The target is a DUF1667 domain-containing protein from Aminiphilus. Its site combines an exposed strand edge, a cysteine-containing loop and a hydrophobic patch on a helix, and the binder is a 69-residue minibinder.

Target sequence: MSGARLVSRLEFLCVICPNGCDLVVAVEGTSPPKVLDVTGHRCPRGVDYAVSEVECPLRSIASSVRIQCGEMPLASVRTDRPIPLNSVFGVMEELRRCVAEAPVRIGDVLLEHAAGTVCRILVTRNVERLEKGGCQKG

Starting binder sequence: MRAEKDGYILVVEHAPADPPDKQWYVIVTNKKGLIIILDAKTEKDAEKFVYVLLKKDLKKFARQIFPPQ

A model of the two together, with the target as the first chain:
């Protein structure tokens, strides 16, 4: 007599590479969930992506940070590495409260440990400083 | 490169100061503030990402990336 498993079917778009495979993933509903099978992939990286999406989904995100005394009021920023999905909200909240002073340059590190992770926040757009009486720092 | 579909904007960006295998990326964003990055090795790979994503259901992709509570 075989026991029935509780098995769920998930569909993911694989974004590990530009092929964009449509993955079908069979998952056992344990805690943590266990990947039983992956189809639709074209290479082993697709299997790794599916396992990651089930067990510990990772995200690279972009946002904006306020700039004091800048020619623009905001600079675009990004995470320097993928972060757990569970950390994304905390990182976004910390960035909403962040104010950096111009100038900022592409590649500048604005935060070393965003939301207590090992993730750094990098500037992705230059913002120059306002000159000659255009800035009153409070 | 910039493309737009169904309220989603896809932009190819270059980060020349990053390591050589991570200098290109695609930003996927919408009106609701979704901003996700897909890394690519080359400009052509980033452009292929955009081309492929434009053929997909981007609303479904967004739910995969940021599932509802």
């Amino acid at each position: 007599m075989s026991g029935a498993r509780l098995v769920s079917r998930l569909e993911f778009l694989c974004v590990i590479c530009p092929n964009g495979c449509d993955l079908v993933v069979a998952v056992e509903g344990t805690s943590p969930p266990k990947v039983l099978d992956v189809t639709g992939h074209r290479c082993p990286r697709g299997v790794d992506y599916a396992v990651s999406e089930v067990e510990c989904p990772l995200r690279s995100i972009a946002s904006s940070v306020r700039i004091q005394c800048g020619e623009m009021p905001l600079a675009s920023v990004r995470t320097d590495r993928p972060i757990p999905l569970n950390s994304v909200f905390g990182v976004m909240e910390e960035l909403r409260r962040c104010v950096a002073e111009a100038p900022v340059r592409i590649g500048d590190v604005l935060l070393e440990h965003a939301a207590g992770t090992v993730c750094r926040i990098l500037v992705t757009r230059n913002v120059e400083r306002l000159e000659k009486g255009g800035c009153q720092k409070g | 490169m910039r493309a737009e579909k169904d309220g989603y904007i896809l932009v190819v960006e270059h980060a020349p100061a990053d390591p050589p295998d991570k200098q290109w990326y695609v930003i996927v964003t919408n009106k609701k503030g979704l901003i996700i990055i897909l890394d690519a090795k080359t400009e052509k790979d980033a452009e292929k990402f955009v081309y492929v994503l434009l053929k997909k259901d981007l609303k479904k992709f967004a739910r995969q990336i940021f599932p509802p509570q």

At the start, the binder's fourth strand pairs with the backbone of target S60 and A62. Its two helices cover the target's stretch from E11 to D22, and its tail reaches target L85 and V88. All structures and effects described here come from computational prediction, and none is measured.

## Trial 1: I36Y

I36Y leaves predicted affinity essentially unchanged. The isoleucine, on the binder's fourth strand, rests against target R59, and tyrosine does the same. The larger ring finds no additional partner, and the starting design remains the running best.

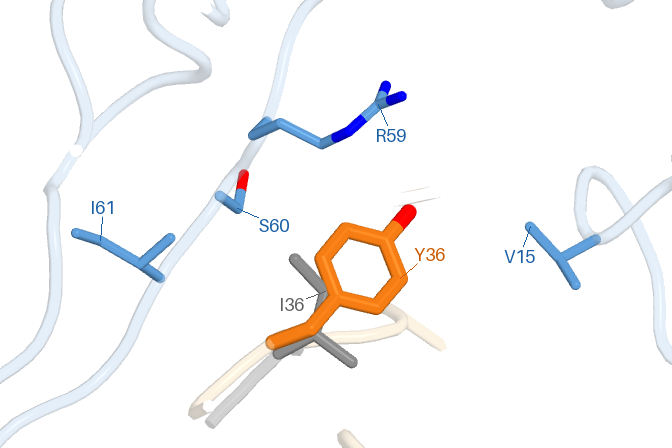
I36Y beside target V15, R59, S60 and I61, with the old side chain in gray, the new one in orange and target residues in blue. Here and below, any dashes link polar atoms that lie close in one sampled model; the text goes by what most predictions agree on, which may be fewer bonds.

## Trial 2: F61E+F66I

F61E+F66I brings a large predicted loss. Binder F61, in the second helix, covers target L13 and V15, while F66 in the tail meets target V88. The variant cannot be placed reliably, so its contacts are unknown. Putting a charge against two hydrophobic side chains is a plausible cause, although the mutations are not tested separately.

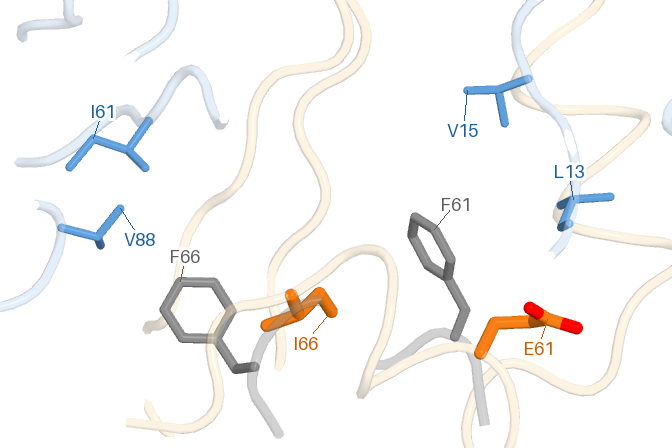
F61E+F66I with target L13, V15, I61 and V88.

## Trial 3: V52W+I65W

With V52W+I65W, the modelled interface deteriorates. In the first helix, W52 presses on target N19 and G20, which valine only grazes. In the second, W65 keeps the contacts with target R59 and adds V15. However, binder I37 loses its backbone hydrogen bond to target S60 and its contact with R78, and binder D45 leaves target P18. The added bulk may shift the binder enough to disturb the strand pairing.

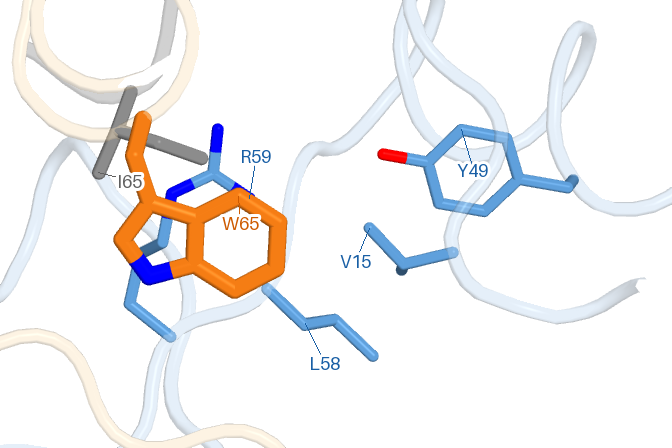
I65W with target V15, Y49, L58 and R59.

## Trial 4: I35S

I35S gives a large predicted gain and becomes the running best. Both residues at this fourth-strand position touch target A62 and hydrogen-bond to it through the backbone, so the local contacts do not explain the difference. Nearby, binder L34 now reaches target V88 and M92, and binder P67 replaces F66 against V88. The smaller side chain may let this region settle onto the target's helix.

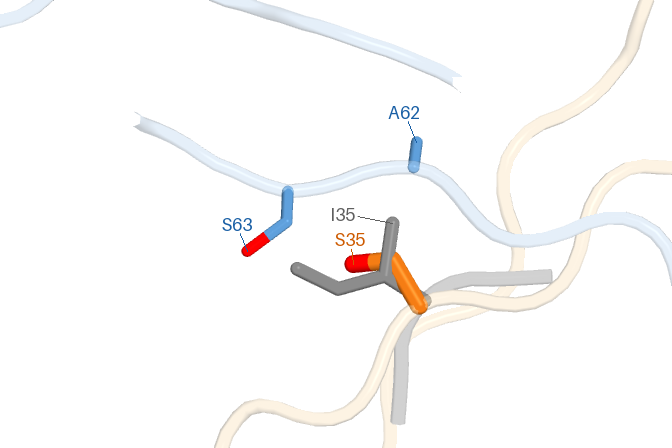
I35S beside target A62 and S63.

## Trial 5: K56Y+I65E

Predicted affinity is lower with K56Y+I65E. The binder's loop residue K56 forms a salt bridge with target D22 and a hydrogen bond to the G20 backbone. Tyrosine still touches target L13 but replaces those polar links with a hydrogen bond to D22. Binder E65 gains a salt bridge with target R59 and a hydrogen bond to target Y49, yet sits near the target's negative E53. Binder I36 and F61 also lose packing. Either mutation could be responsible.

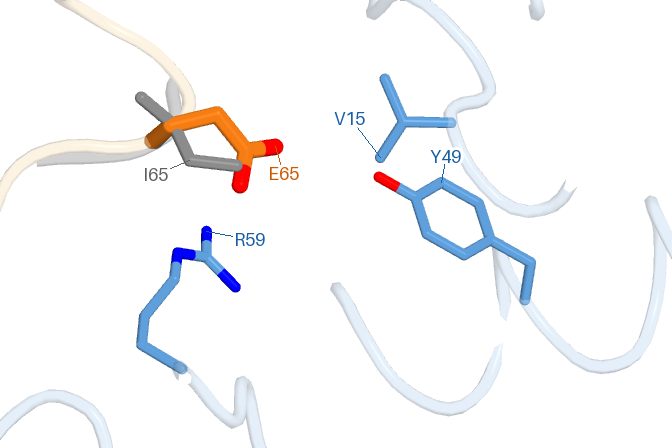
I65E among target V15, Y49 and R59.

## Trial 6: L38H

L38H produces a predicted loss. On the fourth strand, histidine touches target V15 as leucine does, but binder F49 comes away from target C17 and P18. A polar, flat ring probably suits this hydrophobic spot less well and unsettles the neighbouring packing.

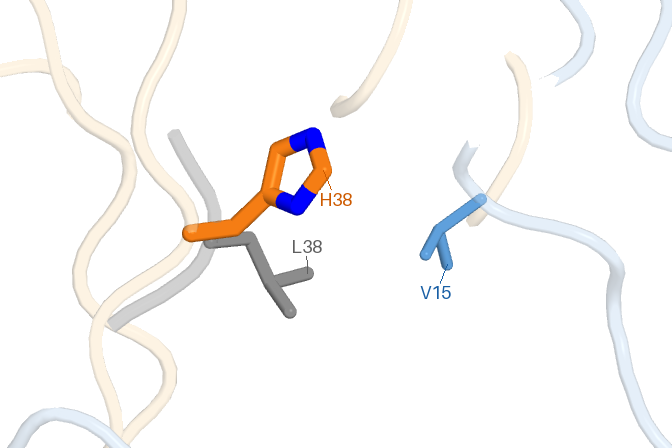
L38H next to target V15.

## Trial 7: D45Y+P67W

The modelled interface deteriorates under D45Y+P67W. Position 45, in the first helix, contacts target P18 with either side chain. In the tail, P67 lies against target L85, V88 and F89, whereas tryptophan reaches only L85. This suggests that the compact proline fits the patch better, though a cost from D45Y cannot be excluded.

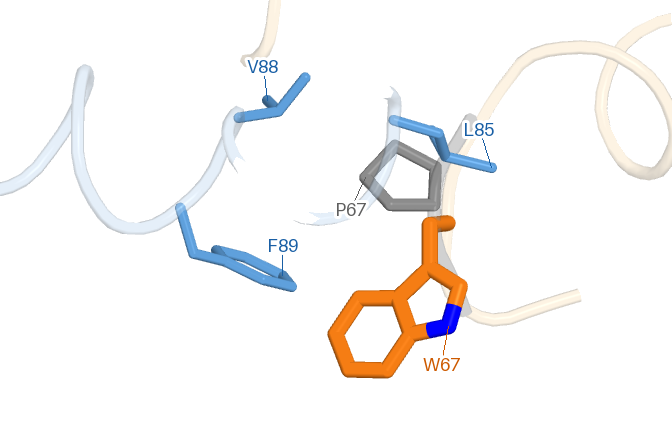
P67W with target L85, V88 and F89.

## Trial 8: I37S+F49W

I37S+F49W lowers predicted affinity. On the fourth strand, serine retains the backbone hydrogen bond to target S60 but gives up isoleucine's packing against target S60, I61, A62 and R78. In the first helix, W49 keeps phenylalanine's partners and adds target G20. Binder Y25 gains contact with target R78, while binder K48 loses its hydrogen bond to target N19. The missing hydrophobic surface at position 37 is a likely, but unisolated, cause.

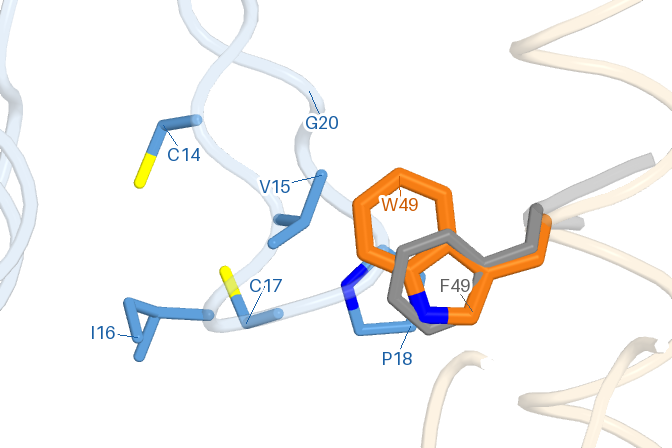
F49W against the target loop, including V15, C17, P18 and G20.

## Trial 9: L34S+K56R

A predicted loss follows L34S+K56R. Arginine reproduces lysine's interactions with target L13, G20 and D22. At the start of the fourth strand, however, L34 covers target V88 and M92, and serine merely brushes M92. Losing this hydrophobic contact seems the more probable explanation.

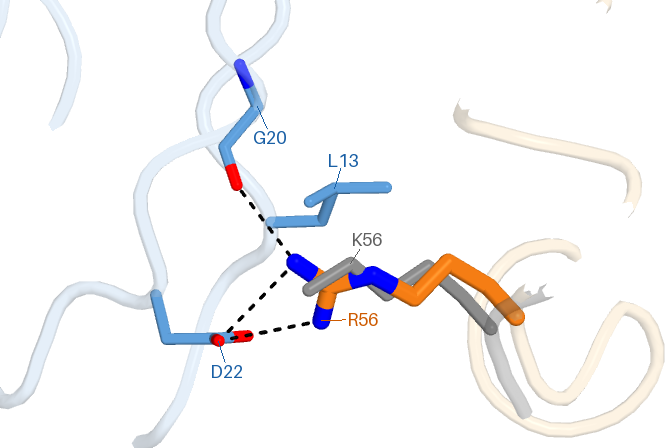
K56R with target L13, G20 and D22.

## Trial 10: I36K+P67K

Predicted affinity is far lower with I36K+P67K. No dependable binding arrangement emerges, so only the old contacts offer clues. One lysine replaces an isoleucine lying on the target's positive R59, and the other replaces the proline on target L85, V88 and F89. Charge repulsion and the cost of burying a charge could both contribute.

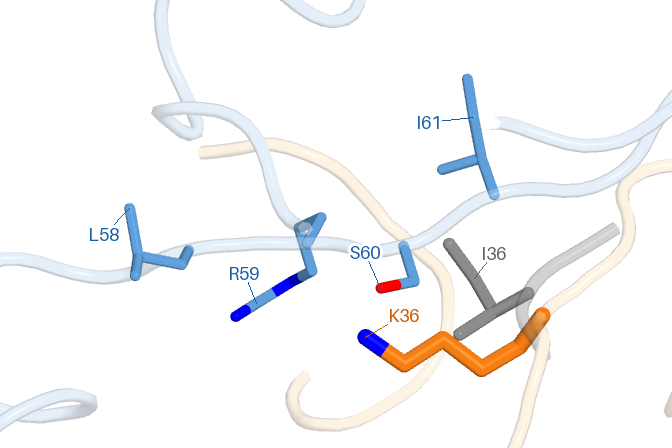
I36K beside target L58, R59, S60 and I61.

## Trial 11: I36Y

I36Y, now made in the design carrying S35, gives a predicted loss. Tyrosine keeps the contact with target R59 and extends to I61 and V88, but binder L34 and P67 both lose their hold on V88. The ring appears to compete with contacts that arrive with I35S, which would explain why the same mutation is neutral in trial 1.

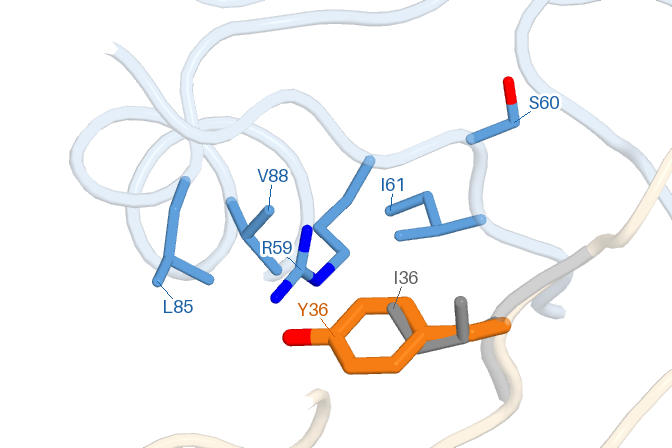
I36Y with target R59, S60, I61, L85 and V88.

## Trial 12: D18M+A40Y

The modelled interface improves with D18M+A40Y, and both join I35S in the running best. In a binder loop, M18 exchanges aspartate's salt bridge with target R78 for packing against R78 and D80. On the fourth strand, A40 has no consistent partner, whereas tyrosine hydrogen-bonds to the backbone of target V15 and lies on C17 and P18. Binder F49 trades target C17 for L13, and binder K56 loses its bond to target G20. Filling unused space at position 40 plausibly helps, but the gain belongs to the pair.

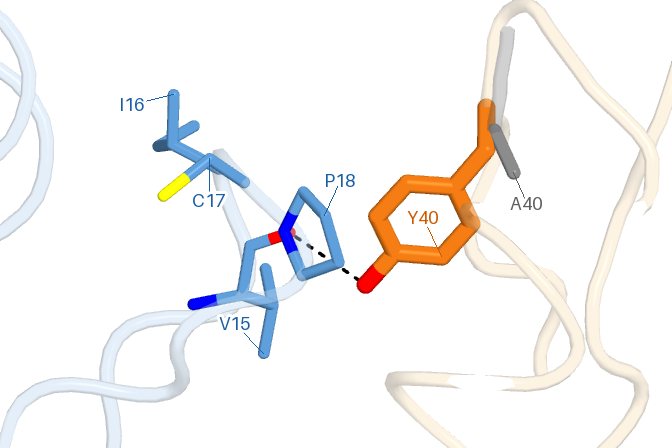
A40Y beside target V15, I16, C17 and P18.

## Trial 13: A15F+P68K

A15F+P68K makes little predicted difference and is not retained. In a binder loop, F15 reaches target T124, where alanine has no lasting contact, while binder M18 slips off target D80. Tail position 68 only skims target F89 with either residue. These peripheral changes may be minor or may offset one another.

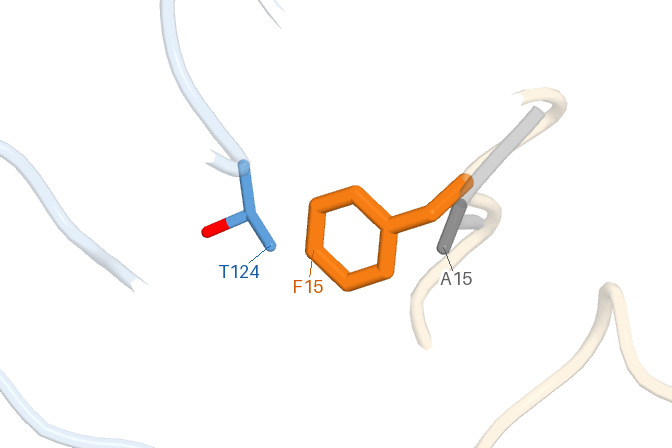
A15F near target T124.

## Trial 14: F49Y+I65Y

Predicted affinity holds level with F49Y+I65Y, so the running best stands. The binder's new Y49 stays on target V15 and P18 and touches C14, hydrogen-bonding to its backbone, but leaves L13 and G20. Binder Y65 keeps the backbone hydrogen bond to target R59 and adds packing on V15 and R59. New contacts evidently need not produce a net predicted gain.

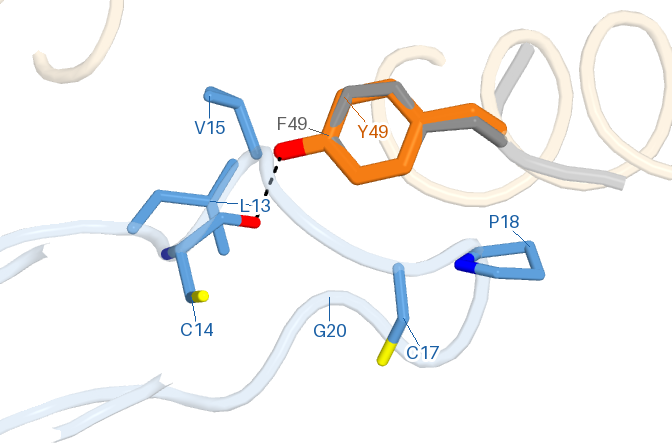
F49Y with target L13, C14, V15, C17, P18 and G20.

## Trial 15: I37V

I37V is about neutral for the modelled interface and is not carried forward. Valine preserves the strand pairing and the packing on target S60, I61 and A62, losing only R78. A slightly smaller beta-branched hydrophobic residue seems sufficient here.

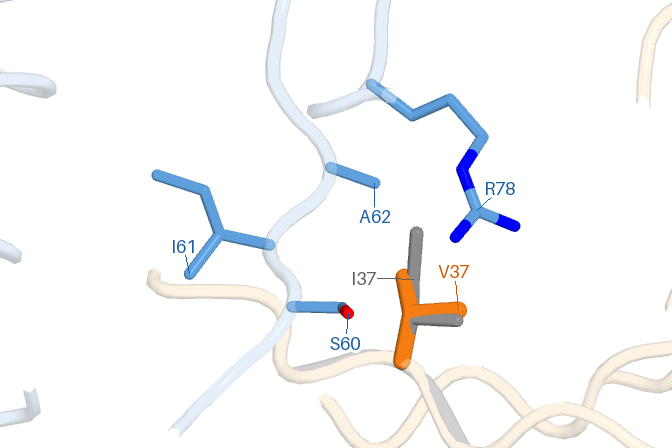
I37V against target S60, I61, A62 and R78.

## Trial 16: I37Y+K60Y

I37Y+K60Y results in a predicted loss. Y37 keeps isoleucine's contacts and adds a hydrogen bond to the backbone of target T79, but binder D39 loses its salt bridge with target R78, and binder M18 leaves target D80. In the second helix, Y60 replaces lysine's salt bridge to target E11 with a hydrogen bond to that residue's backbone. This trial alone cannot separate the two effects.

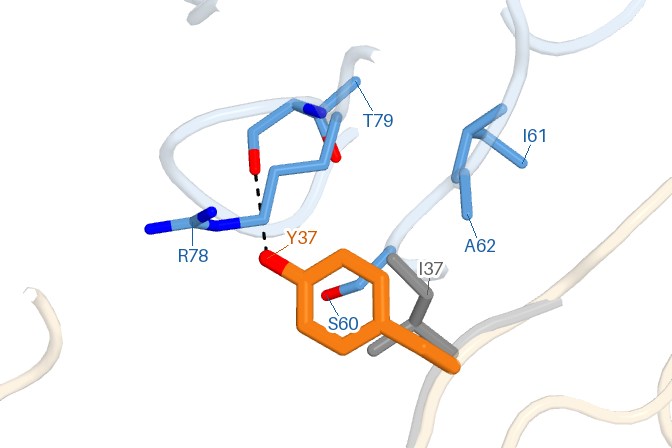
I37Y with target S60, I61, A62, R78 and T79.

## Trial 17: K60A

With K60A, predicted affinity is much the same, and the running best keeps its lysine. Alanine removes the salt bridge to target E11 and makes no stable contact in its place. That bridge appears dispensable, which points toward I37Y as the source of the previous loss.

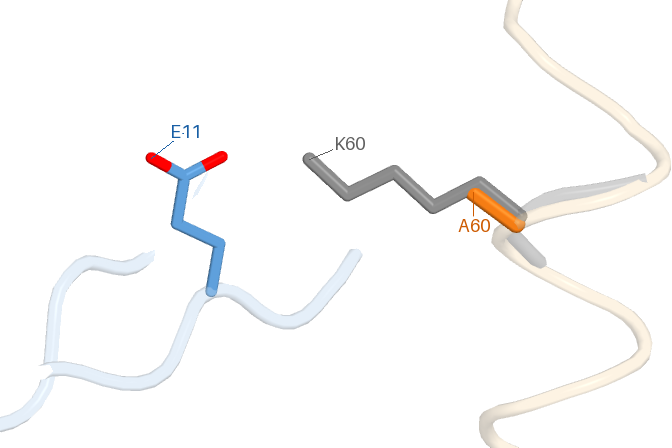
K60A near target E11.

## Trial 18: I37W

The modelled interface deteriorates with I37W. Tryptophan maintains isoleucine's contacts and adds a hydrogen bond to the backbone of target I61. As with tyrosine, though, binder D39 loses its salt bridge to target R78 and binder M18 loses target D80. Because this mutation acts alone, it supports the inference that a large ring here crowds the arrangement around R78.

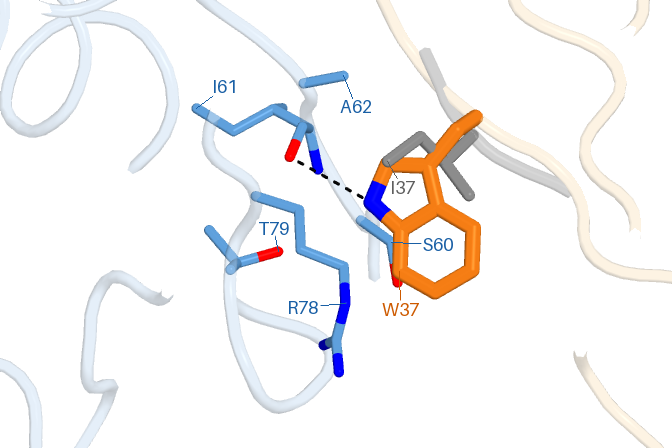
I37W among target S60, I61, A62, R78 and T79.

## Trial 19: Y25M+F49M

Predicted affinity is higher with Y25M+F49M, and the pair enters the running best. On the third strand, M25 packs against target R78, which tyrosine scarcely reaches. M49 stays on target V15 and P18 while giving up L13 and G20. Binder P16 gains contact with target I106, and binder K48 loses its hydrogen bond to target N19. Flexible methionines may allow a closer fit than the rings do, but their individual contributions are unresolved.

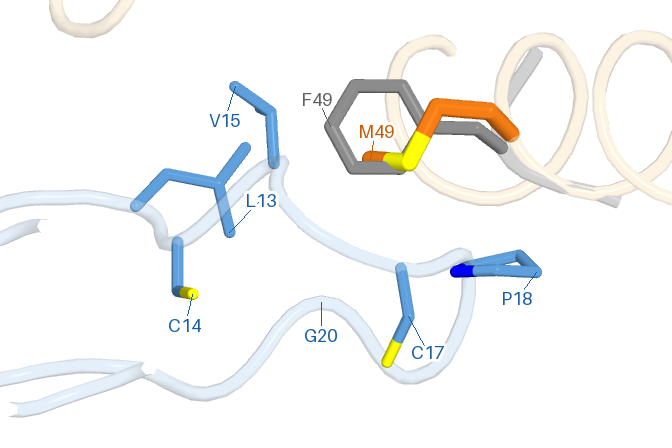
F49M with target L13, C14, V15, C17, P18 and G20.

## The resulting design

The overall best carries D18M+Y25M+I35S+A40Y+F49M. It shows a large predicted gain over the start, and its interface is modelled with confidence.

Final binder sequence: MRAEKDGYILVVEHAPAMPPDKQWMVIVTNKKGLSIILDYKTEKDAEKMVYVLLKKDLKKFARQIFPPQ

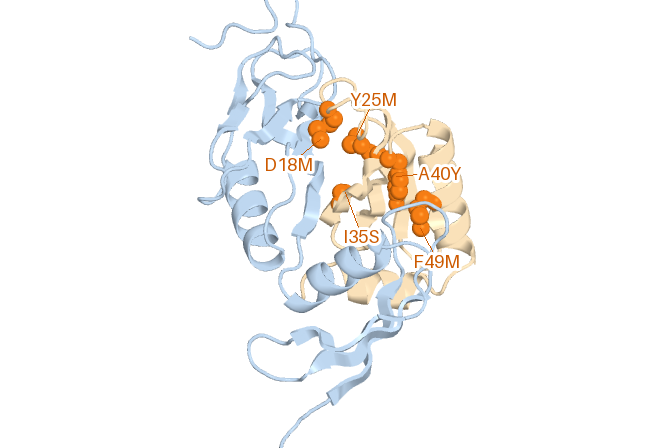
The whole final complex, with the target in pale blue, the binder in pale orange and side chains that differ from the start as orange spheres.

## What the target wants

The predictions favor a binder strand paired with target S60 and A62, with a small serine at binder position 35 and isoleucine or valine at 37. Aliphatic residues flank these positions: L34 on target V88 and M92, I36 on target R59, and L38 on target V15. Around target R78, the favored arrangement combines a salt bridge from binder D39 with methionines at 18 and 25.

Along the target's stretch from L13 to D22, the best modelled interface uses binder Y40, M49 and F61 for packing, a positive residue at 56 for target D22, and Q64 for hydrogen bonds. The evidence for Y40 and the methionines comes from paired mutations. In the tail, a compact P67 suits the target's hydrophobic helix, while the charge at binder position 60 appears optional.

The predictions disfavor large rings at binder position 37, histidine at 38, and tyrosine at 36 once S35 is present. Paired mutations also argue against serine at 34 or 37, charges at 36, 61, 65 or 67, and tryptophans at 52, 65 or 67. An added contact is unlikely to help when it displaces the strand pairing or the packing around it.